# Mutations in a minibinder against a transposase IS4-like domain-containing protein

The target is a transposase IS4-like domain-containing protein from Gammaproteobacteria.

Target sequence: MRGSASTCISRRAKEVEVSFKTKNRGAIQHLAIDATGLKVYGEGEWKVKKHGTDGKRRVWRKLHIAVDTSTHEIVAAELSLSNVTDAEVLPNLLKQTRRKIIEISGDGAYDTRNCHDAIRIKRAFPLIPPREGAAFWEEGHPRNLAVVCQKLYGSNNKWKKRYGYHKRSLSETAMYRVKQLLGGKLSLRNYNAQVGESYAMIKALNKLTGLGMPETQYVV

Starting minibinder: MAEIIEALLEVFAEEGFSPEFLFQLQTGRFSISELEKLLEKIREIPDDGDREKVLDLFRAYRKAIATGGSDDDRLKALQKFLSFFKEVSNR

Predicted structure:
Amino acid sequence: MRGSASTCISRRAKEVEVSFKTKNRGAIQHLAIDATGLKVYGEGEWKVKKHGTDGKRRVWRKLHIAVDTSTHEIVAAELSLSNVTDAEVLPNLLKQTRRKIIEISGDGAYDTRNCHDAIRIKRAFPLIPPREGAAFWEEGHPRNLAVVCQKLYGSNNKWKKRYGYHKRSLSETAMYRVKQLLGGKLSLRNYNAQVGESYAMIKALNKLTGLGMPETQYVV
Amino acid sequence: MAEIIEALLEVFAEEGFSPEFLFQLQTGRFSISELEKLLEKIREIPDDGDREKVLDLFRAYRKAIATGGSDDDRLKALQKFLSFFKEVSNR
């Protein structure tokens, strides 16, 4: 009998040794981490599940990505089932590159001990806002500064700007461009095939990035 | 370099910062109470430009600690932060 632990491990694309080739080999000044949902089409079920009219559930995968905001290259990725948390995947994303990383940003889904530990082990600086209502951790923990800032200044917008999180607009632009180019769908039905499909899309996006695609849009 | 940092820390001790804060600056591991005191003091800086520069220098110092820069890089970042923060506090 295959155990339930084996089933949980298979929810992630852990077995594929992946190194996404990038044009740059130097230090990564700012790495943005996020996840995006990809729809999986089934025969006949796509139309029904899209609106939920017959009670059947939509099938989604998460594509977790790490983007160099300076080059827009995707440095790391992992496909998972939708019930895998964003925070669970961050350590493996960071292991996919041996390049030095100076700063790592993500949204509040990454405000966990596991993620902060992984970033510290990678010797990078975290730019992760605390979750709403966040508690302090043990005395001396570097993450406590973000919680003090949140408590003293209140608004996430003021806090984000004052403590360097304004760089998130560059991260959001890079992430938006990647998500748009992915198209939001997986066409293959088998999960292992979906992993291959996802990684092929990422390799293609990195090749397009090397051809000089625009990096920003005008912001009023 | 270490001697310059110790001289700056002694000035801050004379200005009422605790020995715990001074040790925490060397390690980068701050207690919650000292973080609150520090951020309140920075909040009280009236000039927006000065306040943002202090915050930028503090972040650069914390980034140097986190990224494992050379001893010189970490000490330079700490020295810049302490020197400017002292300068602004005397205005």
């Amino acid at each position: 009998m295959r155990g339930s632990a084996s089933t949980c491990i298979s929810r992630r694309a852990k077995e594929v040794e992946v190194s996404f080739k990038t044009k740059n080999r130097g230090a990564i000044q700012h790495l943005a981490i996020d996840a995006t949902g990809l729809k999986v089409y089934g025969e006949g079920e796509w139309k029904v599940k899209k609106h939920g009219t017959d009670g059947k559930r939509r099938v989604w995968r998460k594509l977790h990505i790490a983007v160099d905001t300076s080059t827009h290259e995707i440095v790391a990725a992992e496909l998972s089932l939708s019930n895998v948390t964003d925070a669970e995947v961050l350590p493996n994303l960071l292991k996919q590159t041996r390049r030095k990383i100076i700063e790592i940003s993500g949204d509040g889904a990454y405000d966990t001990r596991n993620c902060h530990d992984a970033i510290r082990i990678k010797r990078a600086f975290p730019l992760i806002p605390p979750r709403e209502g966040a508690a302090f951790w043990e005395e001396g923990h570097p993450r406590n500064l973000a919680v003090v800032c949140q408590k003293l200044y209140g608004s996430n917008n003021k806090w984000k700007k004052r403590y360097g999180y304004h760089k998130r607009s560059l991260s959001e632009t890079a992430m938006y461009r990647v998500k748009q180019l992915l198209g939001g769908k997986l066409s293959l039905r088998n999960y292992n095939a979906q992993v291959g499909e996802s990684y092929a899309m990422i390799k293609a996006l990195n090749k397009l990035t090397g051809l000089g695609m625009p990096e920003t849009q005008y912001v009023v | 370099m270490a001697e310059i940092i110790e001289a700056l820390l002694e000035v801050f001790a004379e200005e009422g910062f605790s020995p715990e804060f001074l040790f925490q600056l060397q390690t980068g591991r701050f207690s919650i109470s000292e973080l609150e005191k520090l951020l309140e003091k920075i909040r009280e800086i009236p000039d927006d430009g000065d306040r943002e520069k202090v915050l930028d220098l503090f972040r650069a110092y914390r980034k140097a600690i986190a990224t494992g820069g050379s001893d010189d890089d970490r000490l330079k970042a700490l020295q810049k932060f302490l020197s400017f923060f002292k300068e602004v506090s005397n205005r």

All structures and outcomes described here are computational predictions, not experimental measurements.

## E36L+R62V+K63I+A66Y

E36L+R62V+K63I+A66Y scores far below the starting design, which remains the baseline. On binder helix 4, Ile63 cannot keep the salt bridge that lysine makes with target Glu103, although binder Arg59 forms one instead. Val62 retains its neighbors, and Tyr66 reaches target Pro142. On helix 3, position 36 exchanges target Val148 for Phe136. No single mutation can be blamed for the decline.

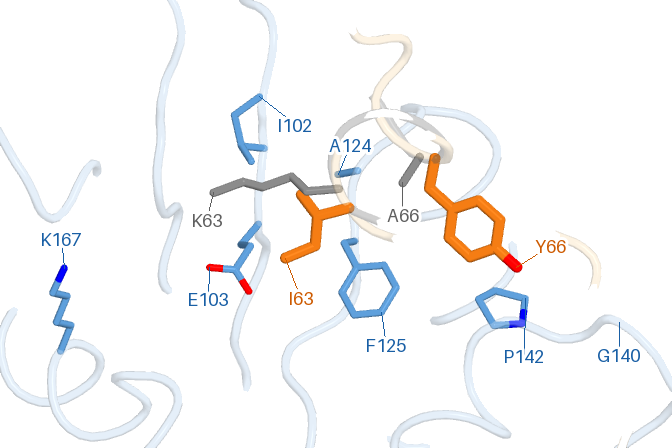
K63I and A66Y near target Glu103, Phe125 and Pro142, with old side chains in gray, new ones in orange and target residues in blue. Each close-up shows one of several predicted models, with close polar atoms joined by dashes; the text counts only contacts that most of the models share.

## R51K+T67I

R51K+T67I outperforms the baseline in silico and replaces it. Neither arginine nor lysine at binder position 51 holds a lasting contact with the target. Ile67, on helix 4, keeps the backbone hydrogen bond to target Lys100 and the contact with Ile102, and adds Ala124. Replacing a hydroxyl with more hydrocarbon plausibly suits these nonpolar neighbors, though the mutations are not tested separately.

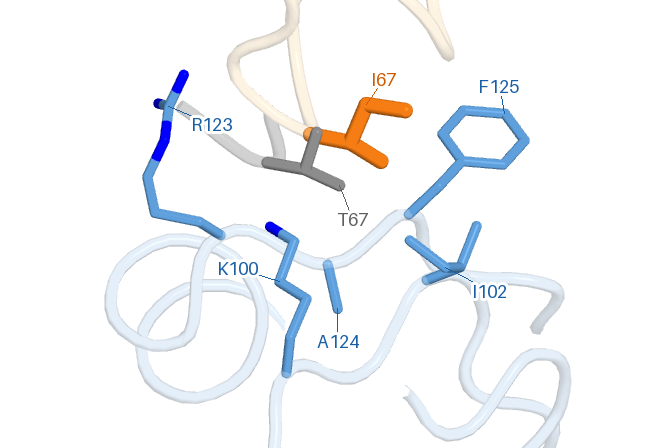
T67I beside target Lys100, Ile102 and Ala124.

## F30G+I32V+I42V+R62K

With F30G+I32V+I42V+R62K, the modelled interaction gets much weaker. Glycine at binder loop position 30 gives up both the backbone hydrogen bond to target Gly140 and the ring contact with Leu145. Val32 loses target Glu139, Lys62 loses Phe125, and Val42 stays against Leu152. Every side chain becomes smaller, so the interface is probably less well filled.

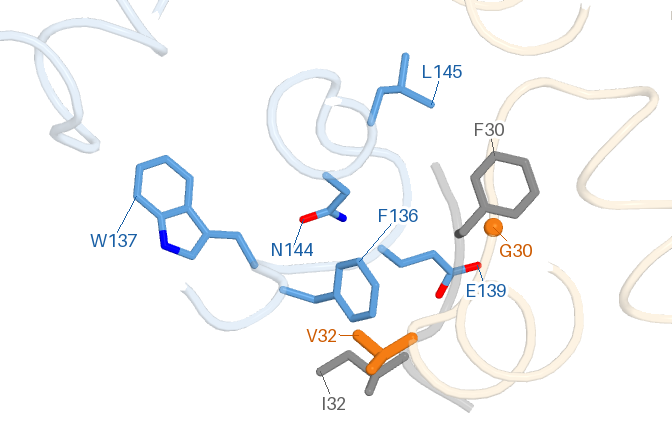
I32V and F30G near target Phe136, Glu139 and Leu145.

## F30Q+I67V

F30Q+I67V underperforms the baseline in silico. Binder Gln30 preserves the backbone hydrogen bond to target Gly140, but the polar side chain does not take over the contact with Leu145. Val67 keeps the same partners as isoleucine, while binder Ile32 loses its backbone bond to target Glu139. Reduced nonpolar burial at either mutated site may contribute.

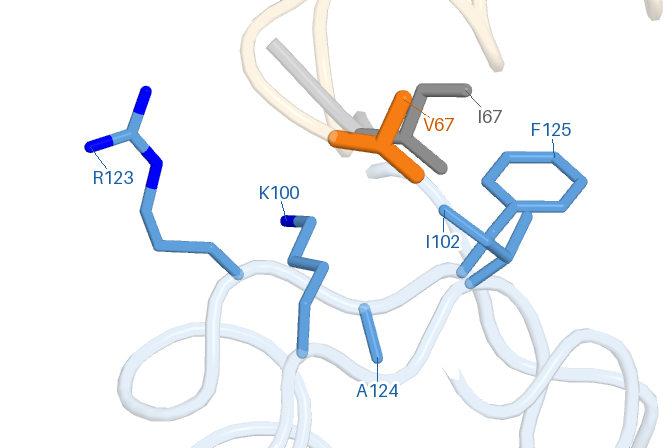
I67V next to target Lys100, Ile102 and Ala124.

## I32V+E52M+R59I+R62L

The design carrying I32V+E52M+R59I+R62L scores far below the baseline, and its placement on the target is too uncertain to assign contacts. In the baseline, binder Glu52 pairs with target Lys158 and Arg162, binder Arg59 pairs with Glu103, and binder Arg62 lies across Phe125 and Leu145. Stripping these charges from helix 4 while shortening residue 32 may remove too much support at once.

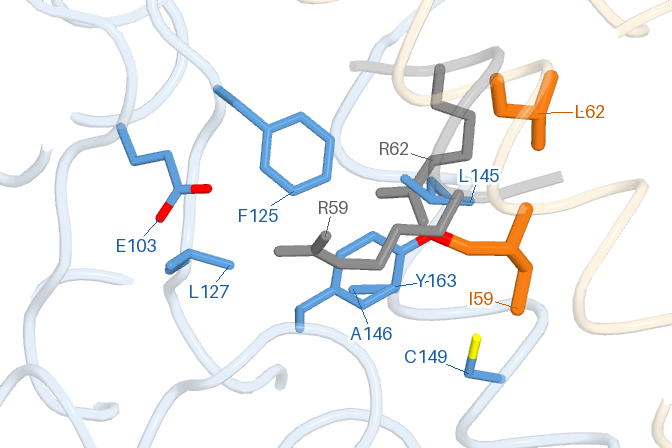
R59I and R62L near target Glu103, Phe125, Leu145 and Tyr163.

## E52T+D56E

E52T+D56E is predicted to be harmless but brings no gain, and the baseline stands. Thr52 loses the salt bridges to target Lys158 and Arg162. Glu56, despite keeping its charge, reproduces neither aspartate's salt bridge to target Arg162 nor its hydrogen bond to Tyr163. These polar contacts on helix 4 seem dispensable, perhaps because water competes well for them.

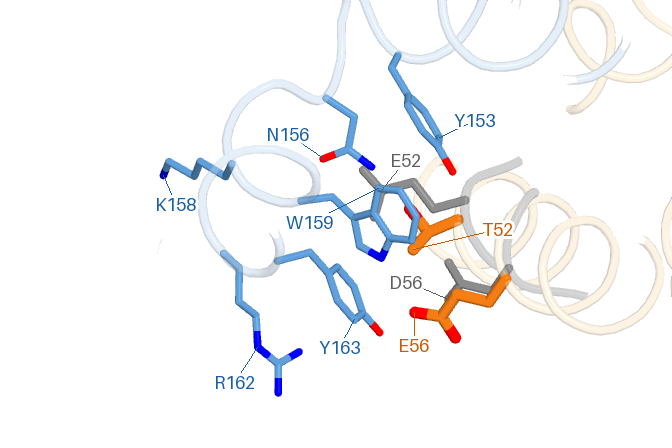
D56E and E52T facing target Lys158, Arg162 and Tyr163.

## I32V+F58L+R59F+I67V

I32V+F58L+R59F+I67V is predicted to be very harmful. Binder Phe59 trades the salt bridge to target Glu103 for a broad, largely nonpolar patch that includes Leu145, Cys149, Trp159 and Tyr163. Meanwhile, Leu58 loses target Cys149, Val67 loses Ala124, and Val32 fits less closely against Glu139. Any benefit from the new ring may be outweighed by the smaller side chains elsewhere.

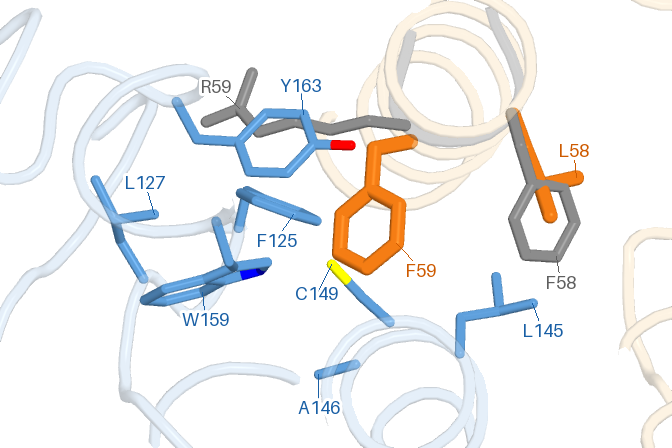
R59F and F58L among target Leu145, Cys149, Trp159 and Tyr163.

## I32P+R59F

I32P+R59F makes the modelled interaction stronger, and this design becomes the baseline. Binder Phe59 again gives up target Glu103 and settles against Leu145, Trp159 and Tyr163, surroundings that suit an aromatic ring. Pro32 keeps target Phe136 but, lacking an amide hydrogen, cannot donate a backbone hydrogen bond to Glu139. Proline may compensate by stiffening the start of helix 3. R59F can thus belong to an improved design, although its own share is unresolved.

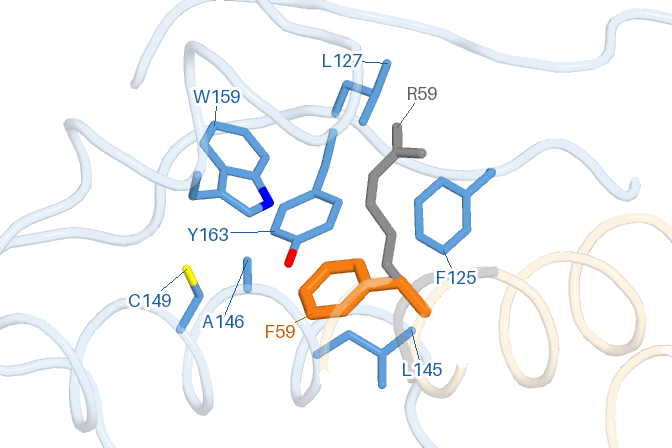
R59F with target Leu145, Trp159 and Tyr163.

## R29I+L35K

R29I+L35K underperforms badly in silico, yielding no reliable model of the complex. In the baseline, binder loop residue Arg29 touches target Glu139 and Gly140, while Leu35 on helix 3 rests against Phe136, Asn144 and Val148. Lysine would bring a charge into this mostly nonpolar site, a likely cost, but the loop mutation may also matter.

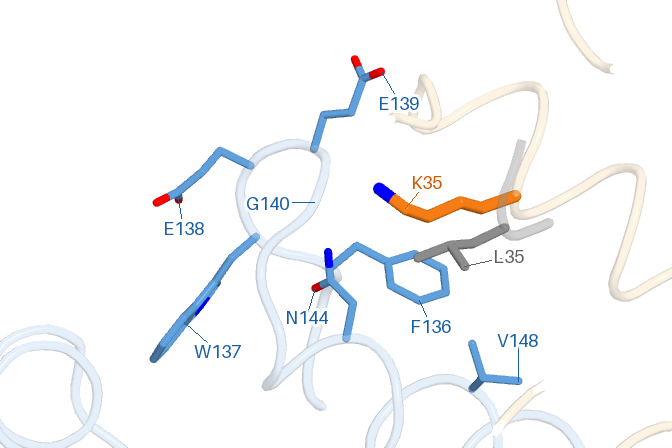
L35K near target Phe136, Asn144 and Val148.

## F30I+E36L+K51V+L55M

F30I+E36L+K51V+L55M scores above the baseline and is carried forward. The binder shifts on the target. Leu36 exchanges glutamate's salt bridge to target Lys151 and contact with Phe136 for Val148 and Leu152, a good chemical match. Met55 moves from target Leu152 and Tyr153 to Arg162, Val51 leaves the interface, and Ile30 only grazes Gly140, without the backbone bond.

Binder Leu35 also regains target Leu145. Since E36L appears earlier in a much poorer design, the gain is best assigned to the combination and its new placement.

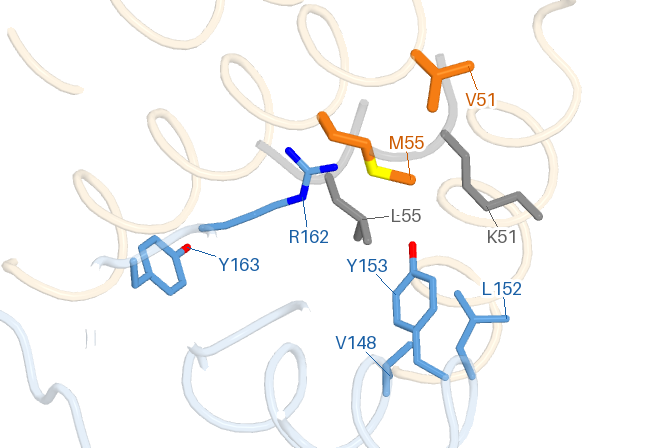
L55M and K51V near target Leu152, Tyr153 and Arg162.

## R29A+L35K+L36Q+D56V

For R29A+L35K+L36Q+D56V, the modelled interaction is far weaker, and no dependable binding position emerges. The baseline's Leu35 and Leu36 together cover target Asn144, Leu145, Val148 and Leu152, so charged and polar replacements probably spoil that fit. Val56 also removes the charge that pairs with target Arg162, whereas Ala29 replaces a residue only marginally in contact.

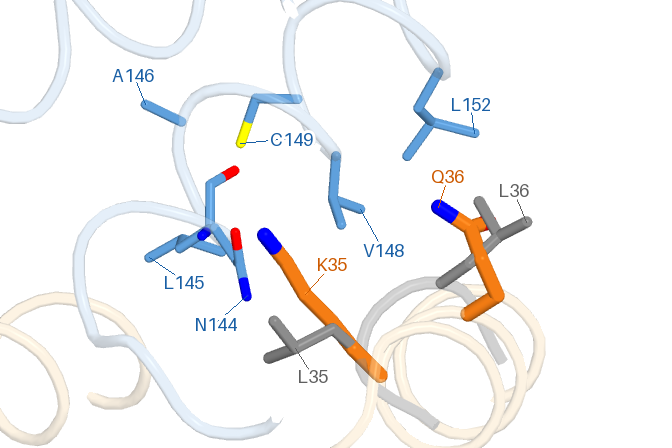
L35K and L36Q, laid onto the earlier design's pose, beside target Leu145, Val148 and Leu152.

## I30V+D56G

I30V+D56G scores level with the baseline and is not adopted. Binder Val30, like isoleucine, just brushes target Gly140. Gly56 abandons the salt bridge to target Arg162 at no evident net cost, which agrees with E52T+D56E in suggesting that this ion pair adds little.

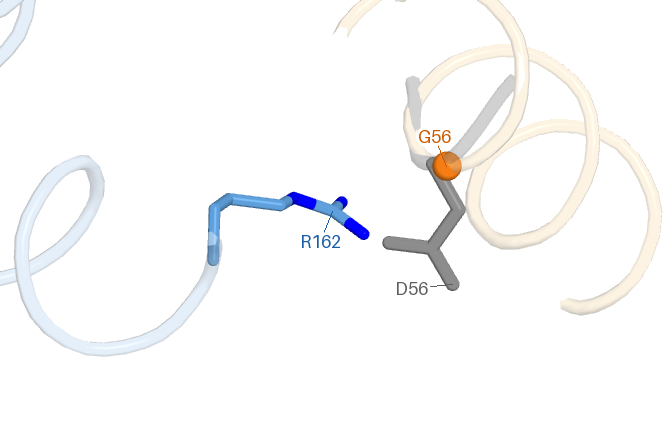
D56G opposite target Arg162.

## D56L+F58K+F59T+I67E

D56L+F58K+F59T+I67E is predicted to be severely harmful, and the binder cannot be placed with confidence. Threonine is too small to replace binder Phe59, which in the baseline spans target Leu145, Cys149, Trp159, Arg162 and Tyr163. Lys58 introduces a charge near target Leu145, and Glu67 replaces an isoleucine lying against Arg123 and Phe125. These changes to helix 4 seem likelier causes than the lost charge at position 56.

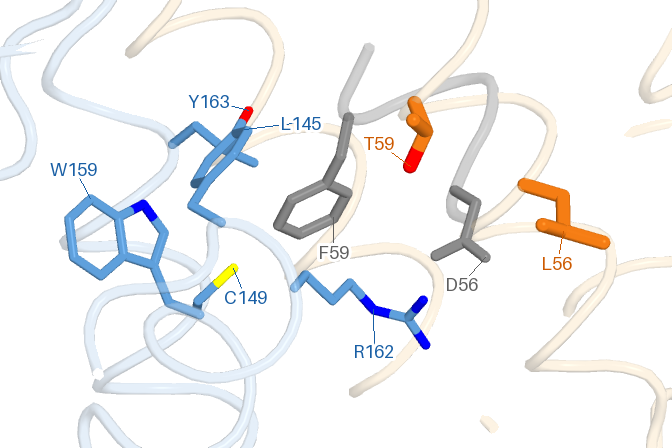
F59T and D56L, superimposed on the earlier design's pose, near target Trp159, Arg162 and Tyr163.

## L35I+R43K+M55L+K80R

Although chemically conservative, L35I+R43K+M55L+K80R scores far below the baseline. Binder Ile35 keeps target Val148 but loses Asn144 and Leu145, and Lys43 keeps Leu152 but loses Tyr153. Leu55 still meets target Arg162, and position 80 on helix 5 stays off the interface. The backbone hydrogen bonds from binder Ile65 and Ala66 to target Arg120 also disappear. Side-chain shape and reach on helix 3 appear to matter beyond chemical class.

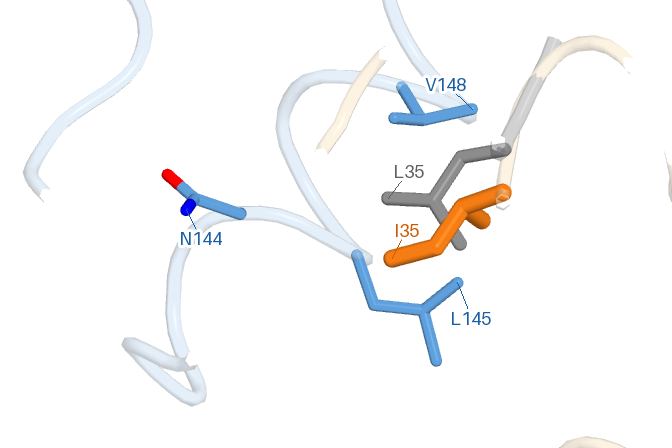
L35I beside target Asn144, Leu145 and Val148.

## R29K+L35V+R62V+I67N

R29K+L35V+R62V+I67N greatly underperforms in silico, leaving the arrangement of the complex unresolved. Valine shortens binder residues 35 and 62, both of which reach target Leu145 in the baseline. Asn67 puts a polar amide where isoleucine meets target Phe125. These changes plausibly cost more than the conservative swap at peripheral position 29.

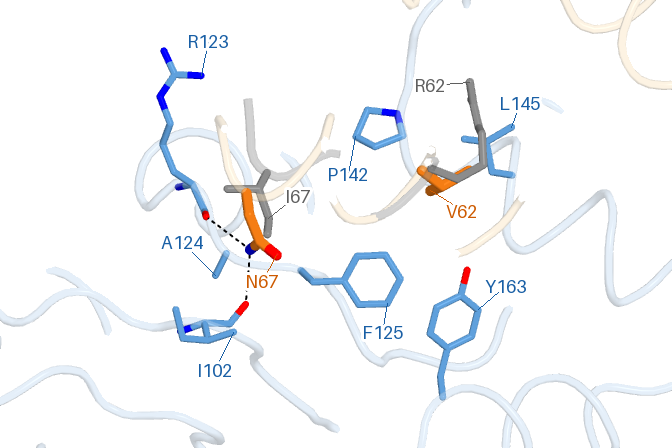
I67N and R62V near target Arg123, Phe125 and Leu145.

## M55E+I65P

The modelled interaction gets weaker with M55E+I65P. Binder Glu55 gains salt bridges to target Lys158 and Arg162 and a hydrogen bond to Tyr153. However, Pro65 and its neighbor Ala66 both lose their backbone hydrogen bonds to target Arg120. Proline may distort the end of helix 4, and the added polar contacts do not rescue the design.

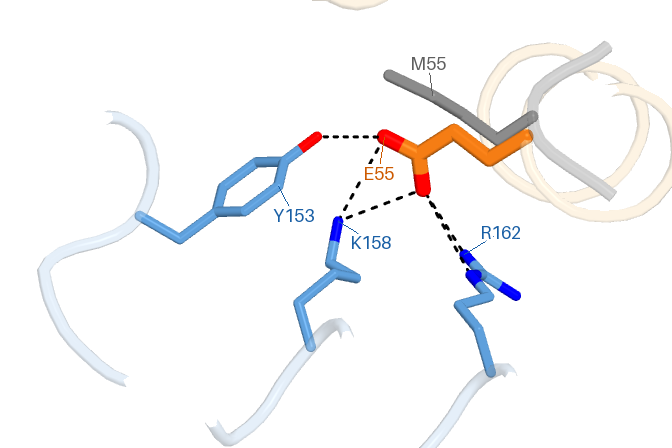
M55E with target Tyr153, Lys158 and Arg162.

## I65E+I67F

I65E+I67F falls far below the baseline in silico. The larger ring at binder position 67 keeps target Phe125 and exchanges Arg123 for Ala124 and Pro126. Glu65 makes no persistent contact, the backbone bonds from positions 65 and 66 to target Arg120 are lost, and binder Ala66 leaves Phe125. Either mutation could be displacing the end of helix 4.

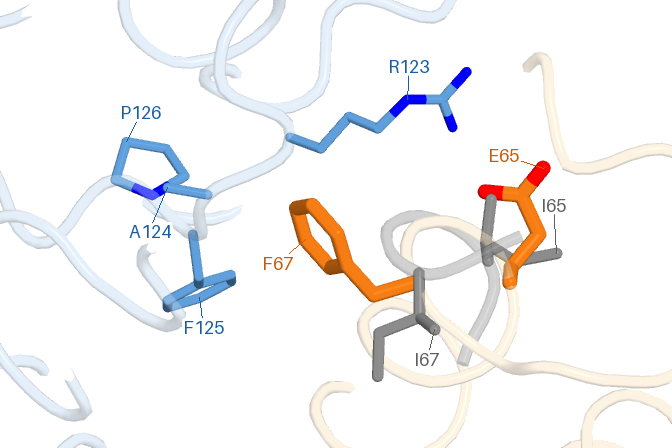
I67F and I65E near target Arg123, Ala124, Phe125 and Pro126, with the old binder laid onto the new pose.

## The final design and the target's preferences

The best design overall carries F30I+I32P+E36L+R51V+L55M+R59F+T67I relative to the start. It scores far above the starting minibinder, and its interface is predicted with confidence.

Final sequence: MAEIIEALLEVFAEEGFSPEFLFQLQTGRISPSELLKLLEKIREIPDDGDVEKVMDLFFAYRKAIAIGGSDDDRLKALQKFLSFFKEVSNR

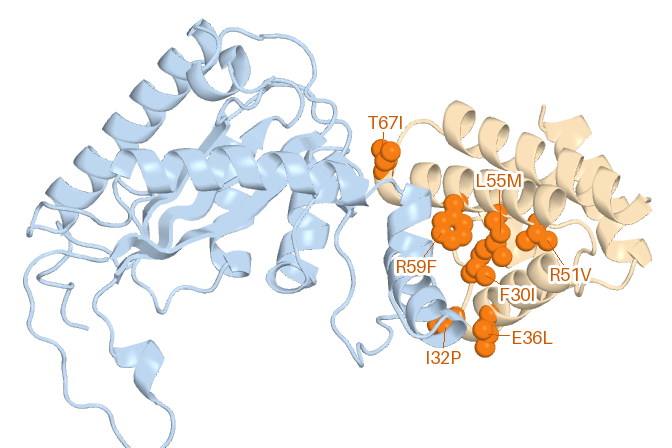
The final complex, with the target in pale blue, the binder in pale orange and side chains that differ from the start as orange spheres.

The predictions favor nonpolar coverage of the target helix bearing Leu145, Val148 and Leu152. On binder helix 3, Leu35, Leu36 and Leu39 provide it, flanked by Pro32 against target Phe136 and the long Arg43 against Tyr153. On helix 4, the favored arrangement sets aromatic Phe59 among target Leu145, Cys149, Trp159 and Tyr163, with Arg62 beside Leu145 and Lys63 paired with Glu103. The end of this helix does best with a medium-sized hydrophobic residue, Ile67, against target Phe125, and with the backbone at binder positions 65, 66 and 68 hydrogen-bonded to target Arg120 and Arg123.

The salt bridges from binder positions 52 and 56 to target Arg162 appear optional. The predictions disfavor designs that replace binder Leu35, Arg62 or Ile67, put valine at position 32, or disturb the backbone contacts with target Arg120. Because every design combines mutations, these preferences for individual positions remain inferences.